Student: The target's only tryptophan lies on a helix at the binding site. The protein is a bacterial member of the RidA family: MSRLTHISAPAGVSPATQYTHVVMGTGRFVAISGQLPLDKEGNLVGEGDPAAQARQVFDNLWHCLVAAGGSFRDVVKLTYFVTDMAYMPAIRSARDTYLDPARLPAASAVQVSALVSPQCLMEIEAYAVL

The binder is a nanobody, numbered sequentially along its chain, and starts as: QVQLQESGGGLVQAGGSLRLTCALSERIDRFIYAGWFRQPPGKEREFVASLIIRRDITHYTDSVKGRFTISRDNAENTLYLQMNSLKTEDTAVYYCAAEGEGSGGYYTSEYYWGQGTQVTVSS

Co-folded model of the target and the binder:
Amino acid sequence: MSRLTHISAPAGVSPATQYTHVVMGTGRFVAISGQLPLDKEGNLVGEGDPAAQARQVFDNLWHCLVAAGGSFRDVVKLTYFVTDMAYMPAIRSARDTYLDPARLPAASAVQVSALVSPQCLMEIEAYAVL
Amino acid sequence: QVQLQESGGGLVQAGGSLRLTCALSERIDRFIYAGWFRQPPGKEREFVASLIIRRDITHYTDSVKGRFTISRDNAENTLYLQMNSLKTEDTAVYYCAAEGEGSGGYYTSEYYWGQGTQVTVSS
């Protein structure tokens, strides 16, 4: 099993509260395709509801991690694609049901003009090392 | 040095129950994550259950939801896995694991493993 190293606020870089600046590890590299707020049958969960959508996206990420033999502990990077940055608090709430704020992965959050379906408010991808 | 020791494995008939115990050599609240993994015969080690210790939040692989419960006792520095309604496919070596801050110049996460305990479920 890989050991992860977290480096917060390295010299010359401003502090952050919602991500770790650098996460390093050696092991099996795992890439998880961006997850949409769709259930197992492909149906949208939480139309117009960022909190419900975020919960479904993180549940999907969880299933992908377990299929790879890991858990959210193994995630080194999350990337949030949102259609509105106002959804980020709901996303962080869902994240916090899987991750301890004292040990966050690296992260990017970006607003995009569209996702593959207009009812999807977010898409979240993950990289892990096992 | 952090040490984890599993106990409570054994032979049990399908439909039966077992409780696995993991004794930690340090206070359990020093760790961020704790969990149980298993290695079925001829297969890779797979995730079973986890606990985010400071948040008291649990997660389970789908095949054990509703049947297995992870818990802990801070006073005894112990992690538990209660396994109910056991099935033959639950046969495996079960490992406990915990993760916390390591030593060194960087913040380092170290994942500590027990030696494993055999669970055999007969039909």
């Amino acid at each position: 099993m890989s050991r992860l190293t977290h480096i917060s606020a390295p010299a010359g870089v401003s502090p952050a509260t919602q991500y770790t600046h650098v996460v390093m590890g050696t092991g099996r590299f795992v890439a998880i395709s961006g997850q949409l707020p769709l259930d197992k049958e492909g149906n949208l969960v939480g139309e117009g509801d960022p909190a419900a959508q975020a919960r479904q996206v993180f549940d999907n990420l969880w299933h992908c991690l377990v299929a790879a033999g890991g858990s959210f502990r193994d995630v080194v990077k999350l990337t949030y694609f949102v259609t509105d940055m106002a959804y980020m608090p709901a996303i962080r709430s869902a994240r916090d049901t899987y991750l301890d704020p004292a040990r966050l992965p690296a992260a990017s959050a970006v607003q995009v003009s569209a996702l593959v379906s207009p009812q999807c408010l977010m898409e979240i991808e993950a990289y892990a090392v096992l | 040095q952090v040490q984890l020791q599993e106990s409570g494995g054994g032979l049990v008939q399908a439909g039966g129950s077992l409780r696995l115990t993991c004794a930690l050599s340090e206070r359990i609240d020093r760790f961020i994550y704790a969990g149980w993994f298993r290695q079925p015969p001829g297969k890779e080690r797979e995730f079973v259950a986890s606990l985010i210790i400071r948040r008291d939040i649990t997660h389970y692989t789908d095949s054990v939801k509703g049947r297995f419960t992870i818990s802990r006792d801070n006073a005894e520095n112990t992690l538990y896995l209660q396994m109910n309604s056991l099935k033959t496919e639950d046969t495996a070596v079960y490992y406990c694991a915990a993760e916390g801050e390591g030593s060194g110049g960087y913040y380092t996460s170290e994942y500590y493993w027990g030696q494993g305990t055999q669970v055999t479920v007969s039909s």

Tutor: That is target W62, which meets binder F47 and H59. Every structure and binding outcome here is computed, not measured. Each trial edits the reference, meaning the best design so far.

Student: In CDR2, R55 hydrogen-bonds to target D96's backbone and touches P101. In CDR3, S109 pairs backbones with target L4 and hydrogen-bonds to R103. How does R55L/S109G change affinity?

Tutor: Predicted affinity falls sharply, with no reliable placement on the target. Both side chains lose their hydrogen-bonding groups, so either could be responsible.

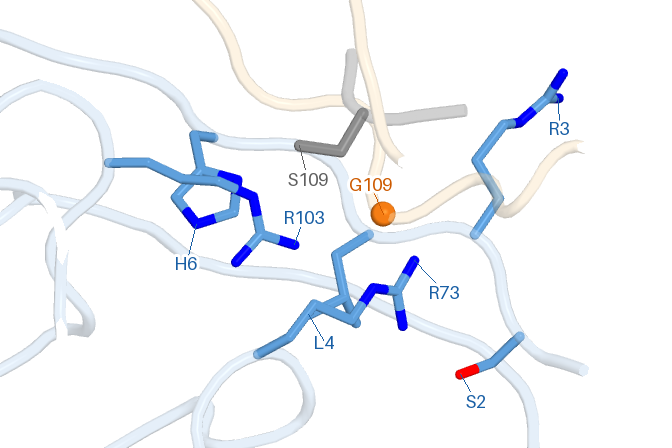
S109G overlaid on the reference pose near target L4 and R103, with old side chains gray, new ones orange and target residues blue. Each close-up shows one of several predicted models, with close polar atoms joined by dashes; the text goes by what most predictions agree on, which may be fewer bonds.

Student: CDR3's E99 forms salt bridges with target R73 and R103. What is the outcome of E99D?

Tutor: Improved predicted binding, making this the reference. Both bridges remain. The shorter acid may fit better, but the contacts don't explain the gain.

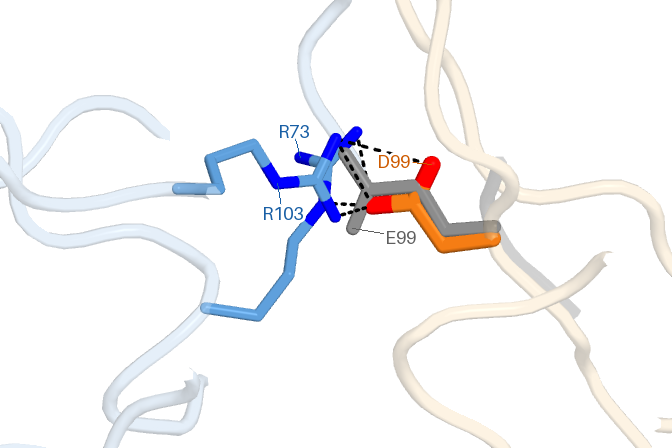
E99D beside target R73 and R103.

Student: Y107, in CDR3, pairs backbones with target H6 and rests against H6 and R103. Would Y107P make the binder better?

Tutor: Probably not; it looks far worse, with no dependable pose. Proline lacks both the aromatic ring and the backbone NH, which likely spoils packing and strand pairing.

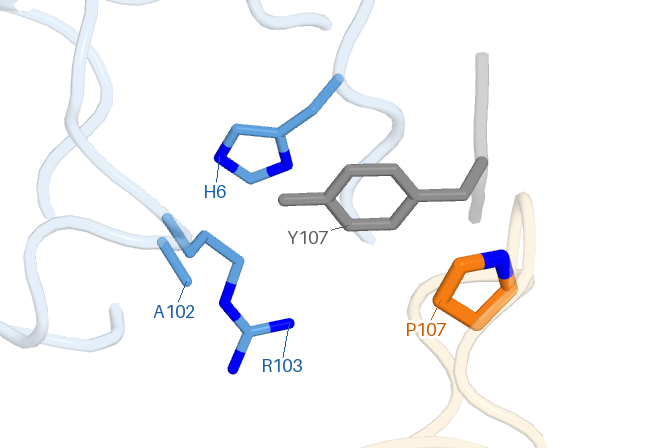
Y107P overlaid on the reference pose near target H6 and R103.

Student: Next door, G105 pairs backbones with target S8, and Y106 touches target T5 and I7. Does G105L/Y106F improve binding?

Tutor: No, the prediction is roughly neutral, so the reference stays. Leucine keeps the pairing and adds contact with S8. Phenylalanine keeps tyrosine's contacts, suggesting the hydroxyl is dispensable.

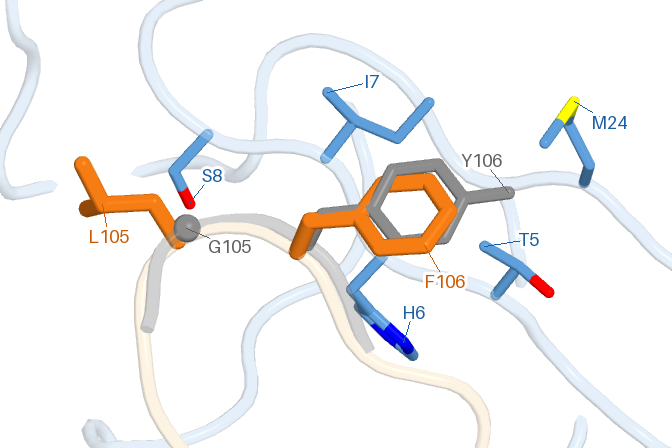
G105L/Y106F beside target T5, I7 and S8.

Student: CDR2's I52 lies against target Y98, L99 and D100, while R55 bonds to target D96. Does I52S/R55D weaken or strengthen association?

Tutor: It weakens predicted association greatly, leaving the pose uncertain. Serine gives up hydrophobic bulk and aspartate brings negative charge toward target acids; either might be costly.

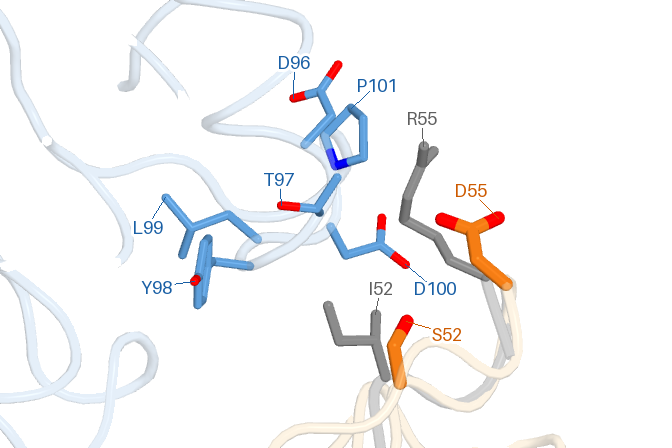
I52S/R55D overlaid on the reference pose near target D96, Y98, L99 and D100.

Student: In CDR3, G100's backbone hydrogen-bonds to target R103, and E110 forms a salt bridge with target R3. Would you expect G100S/E110K to help?

Tutor: No, it should hinder engagement badly, and no credible pose emerges. Lysine facing arginine plausibly turns attraction into repulsion, though serine's share is unknown.

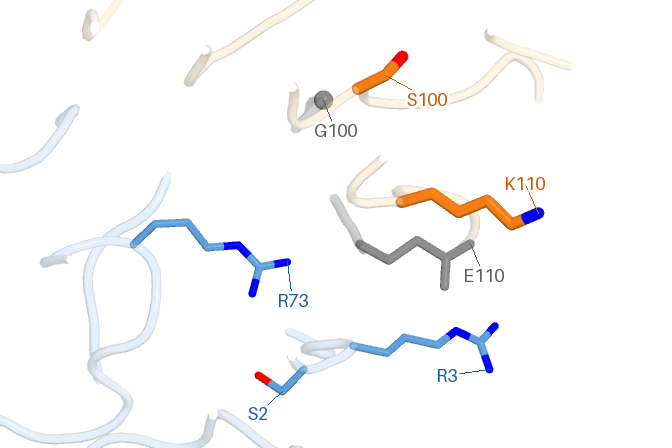
G100S/E110K overlaid on the reference pose near target R3 and R73.

Student: CDR1's Y33 touches target R73 and R103 and hydrogen-bonds to target D100's backbone. Y107 lies along target H6. What does Y33M/Y107V do to affinity?

Tutor: Predicted affinity drops steeply, and the placement becomes unreliable. Aromatic rings pack well against arginine, and losing two together may be too much.

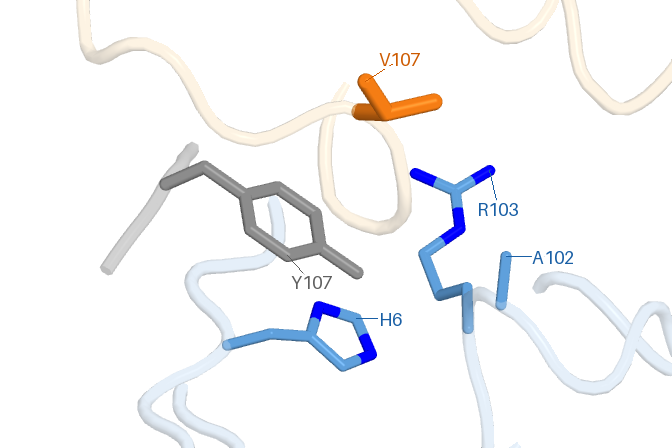
Y107V overlaid on the reference pose near target H6 and R103.

Student: Binder G100 and S109 both hydrogen-bond to target R103. How would you characterise G100K/S109G?

Tutor: Severely impaired binding is predicted. Lysine only grazes R103. Glycine keeps the L4 pairing and gains a backbone bond to target R73, but loses the R103 bond. That loss, or positive charge near arginines, could explain it.

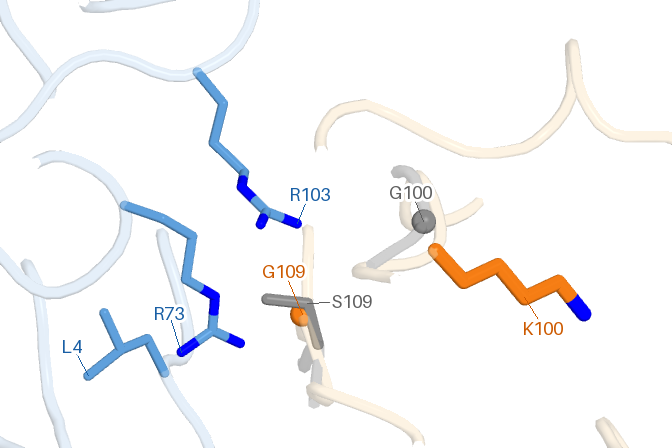
G100K/S109G beside target L4, R73 and R103.

Student: Would Y107D, replacing the ring against target H6 and R103, make a better binder?

Tutor: Probably not; it looks much worse and has no trustworthy pose. Aspartate can still pair backbones, so the tyrosine side chain itself seems to matter, even where an acid might attract R103.

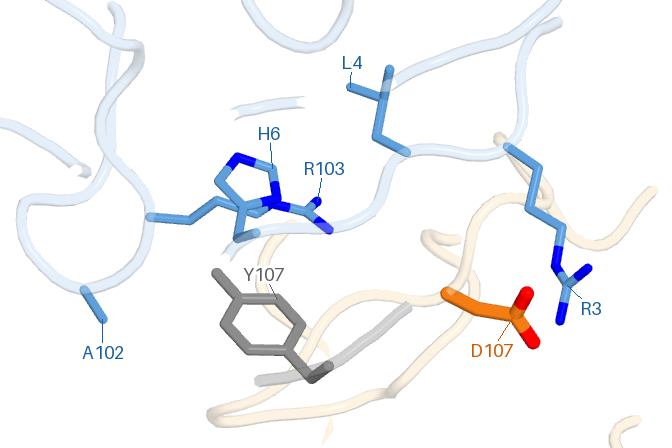
Y107D overlaid on the reference pose near target H6 and R103.

Student: G105 pairs with target S8, and S109 bonds to target L4 and R103. Does G105Y/S109T improve binding?

Tutor: Yes, in the prediction, and it becomes the reference. The same bonds persist. Threonine keeps a hydroxyl and favors extended backbones, so it may steady the pairing, but neither edit is isolated.

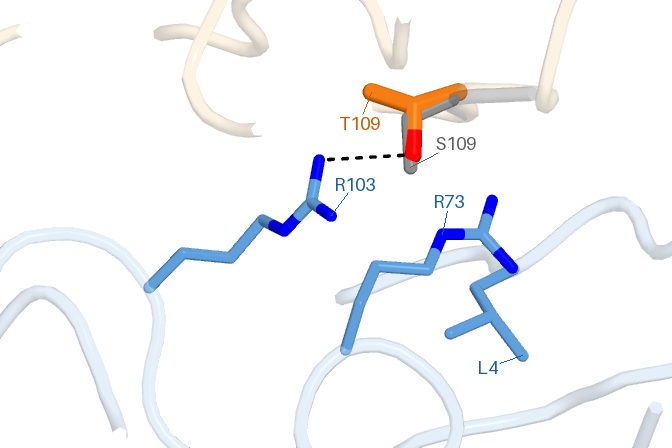
S109T beside target L4, R73 and R103.

Student: CDR2's S50 just brushes target W62. Does S50H strengthen or weaken association?

Tutor: It strengthens predicted association and is carried forward. Histidine only skims target S71, but binder F47 gains contact with S71, while Y33 loses its bond to target D100. The benefit may be an indirect shift in fit.

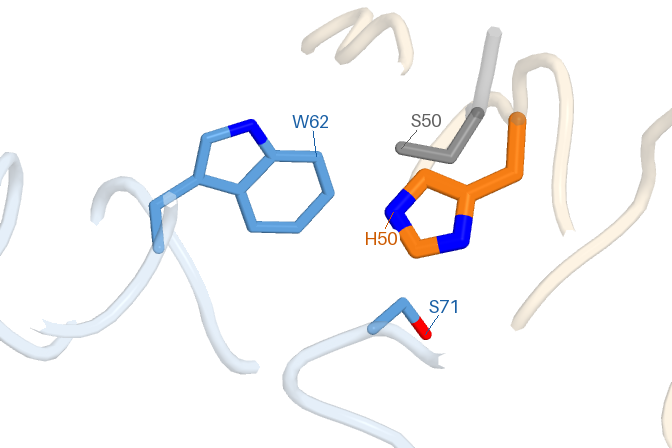
S50H beside target W62 and S71.

Student: Y107 lies on target H6, and CDR3's Y111 touches target M1 and R73. Should Y107F/Y111S help engagement?

Tutor: No, it should hinder it greatly, with no convincing pose. Losing Y111's ring may be the larger insult, but Y107's hydroxyl could matter too.

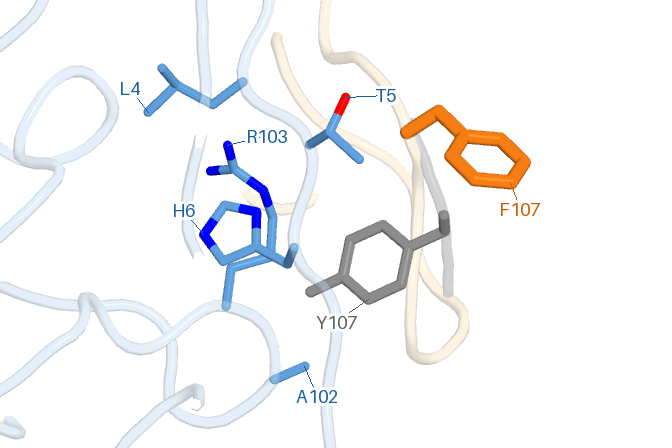
Y107F beside target H6 and R103.

Student: With those tyrosines back against target H6, M1 and R73, how does Y107L/Y111D change affinity?

Tutor: Predicted affinity falls a long way, again without a settled pose. Both rings are gone, and an acid near R73 apparently cannot compensate.

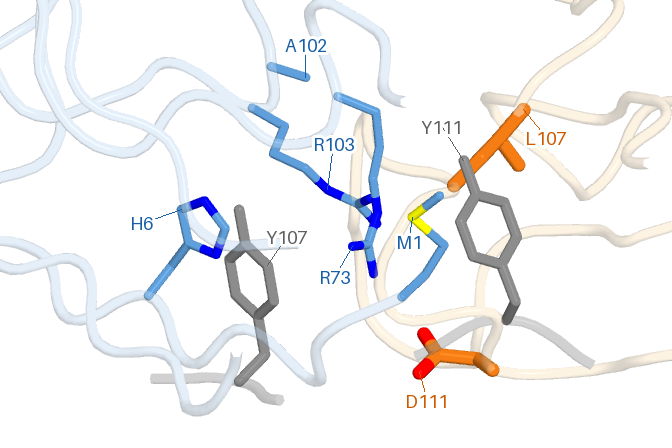
Y107L/Y111D overlaid on the reference pose near target M1, H6, R73 and R103.

Student: CDR3's G102 makes only glancing contact with target R103. What comes of G102R?

Tutor: Impaired predicted binding. The arginine finds no stable partner, and binder Y105 loses contact with target A9. The loop may need glycine's flexibility, or R103 may repel the charge.

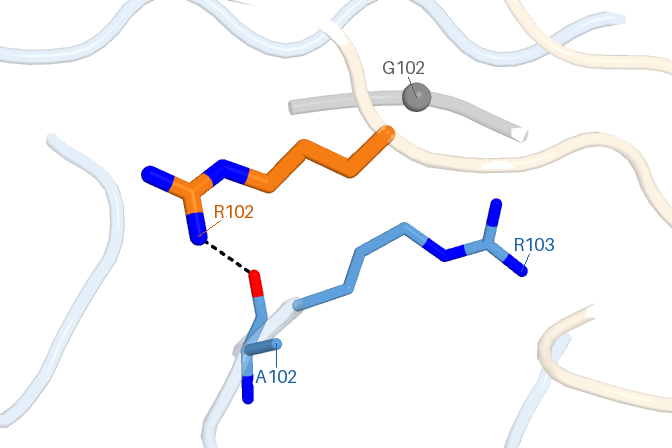
G102R beside target A102 and R103.

Student: Binder D99 bridges target R73 and R103, and binder G100's backbone bonds to R103. Would D99E/G100E make the binder better?

Tutor: Probably yes, and it becomes the reference. The restored E99 keeps both bridges, E100 hardly meets R103, binder D62 gains contact with target V66, and T109 loses packing against R103. Extra negative charge may suit the arginines, though the edits aren't separated.

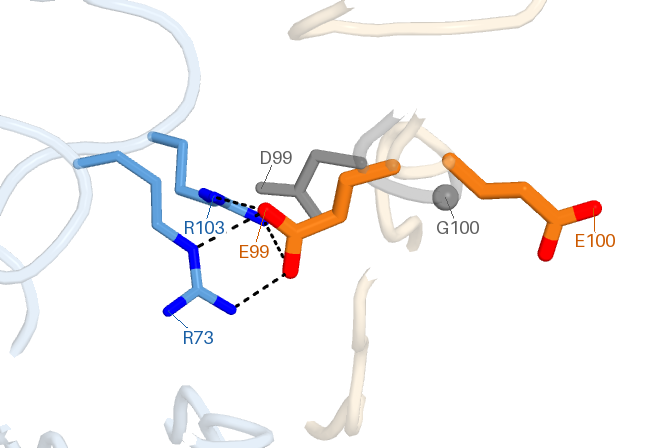
D99E/G100E beside target R73 and R103.

Student: CDR3's T108 touches target R3 and hydrogen-bonds to T5, while T109 bonds to target L4 and R103. Does T108S/T109G improve binding?

Tutor: No, it makes predicted binding far worse. Both residues lose their hydrogen bonds and merely brush the target's N-terminal segment. Smaller, more flexible residues probably loosen the pairing.

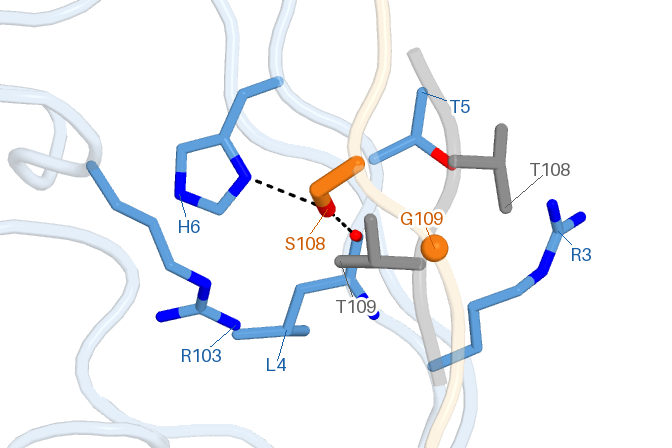
T108S/T109G beside target R3, L4, T5 and R103.

Student: Y105 pairs backbones with target S8 and rests against it. Does Y105N weaken or strengthen association?

Tutor: Neither, by prediction, so the reference stays. Asparagine keeps both interactions, though binder Y107 loses contact with target R103. Position 105 seems to work mainly through its backbone.

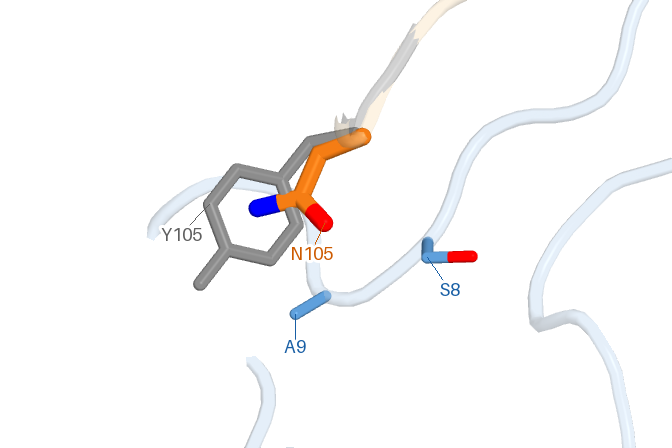
Y105N beside target S8 and A9.

Student: Which design is best overall?

Tutor: The one carrying S50H/G100E/G105Y/S109T, with position 99 back at glutamate. Its predicted binding is far better than the start's, and its modelled interface is confident: QVQLQESGGGLVQAGGSLRLTCALSERIDRFIYAGWFRQPPGKEREFVAHLIIRRDITHYTDSVKGRFTISRDNAENTLYLQMNSLKTEDTAVYYCAAEEEGSGYYYTTEYYWGQGTQVTVSS

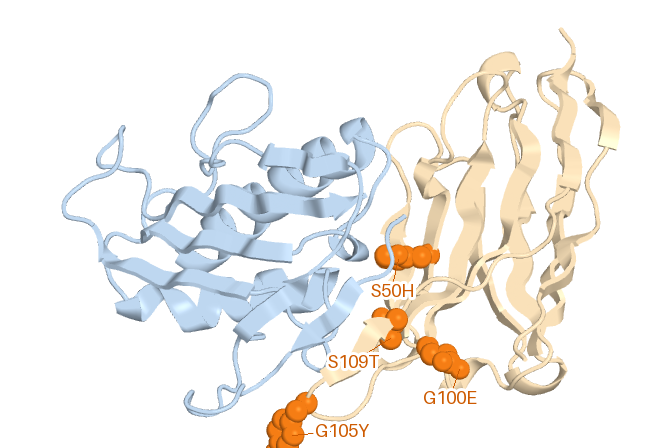
The final complex, with the target pale blue, the binder pale orange and changed side chains as orange spheres.

Student: So what does this target want from a binder?

Tutor: The predictions favor a CDR3 that pairs backbones with target L4, H6 and S8 through binder positions 109, 107 and 105. They favor tyrosine at 107, an aromatic at 106, threonine at 108 and a small hydroxyl-bearing residue at 109, whereas 105 is tolerant.

Target R73 and R103 suit an acid at binder 99, with Y33 and Y111 alongside, and target R3 suits binder E110. Around target W62 and D96 to L99, the best model has binder F47, I52, R55 and H59 in contact, with H50 favored nearby.

Avoid replacing Y107, putting glycine at 109, or adding positive charge at binder 100, 102 or 110. Most of those warnings come from paired edits; only Y107P, Y107D and G102R are predicted to hurt on their own.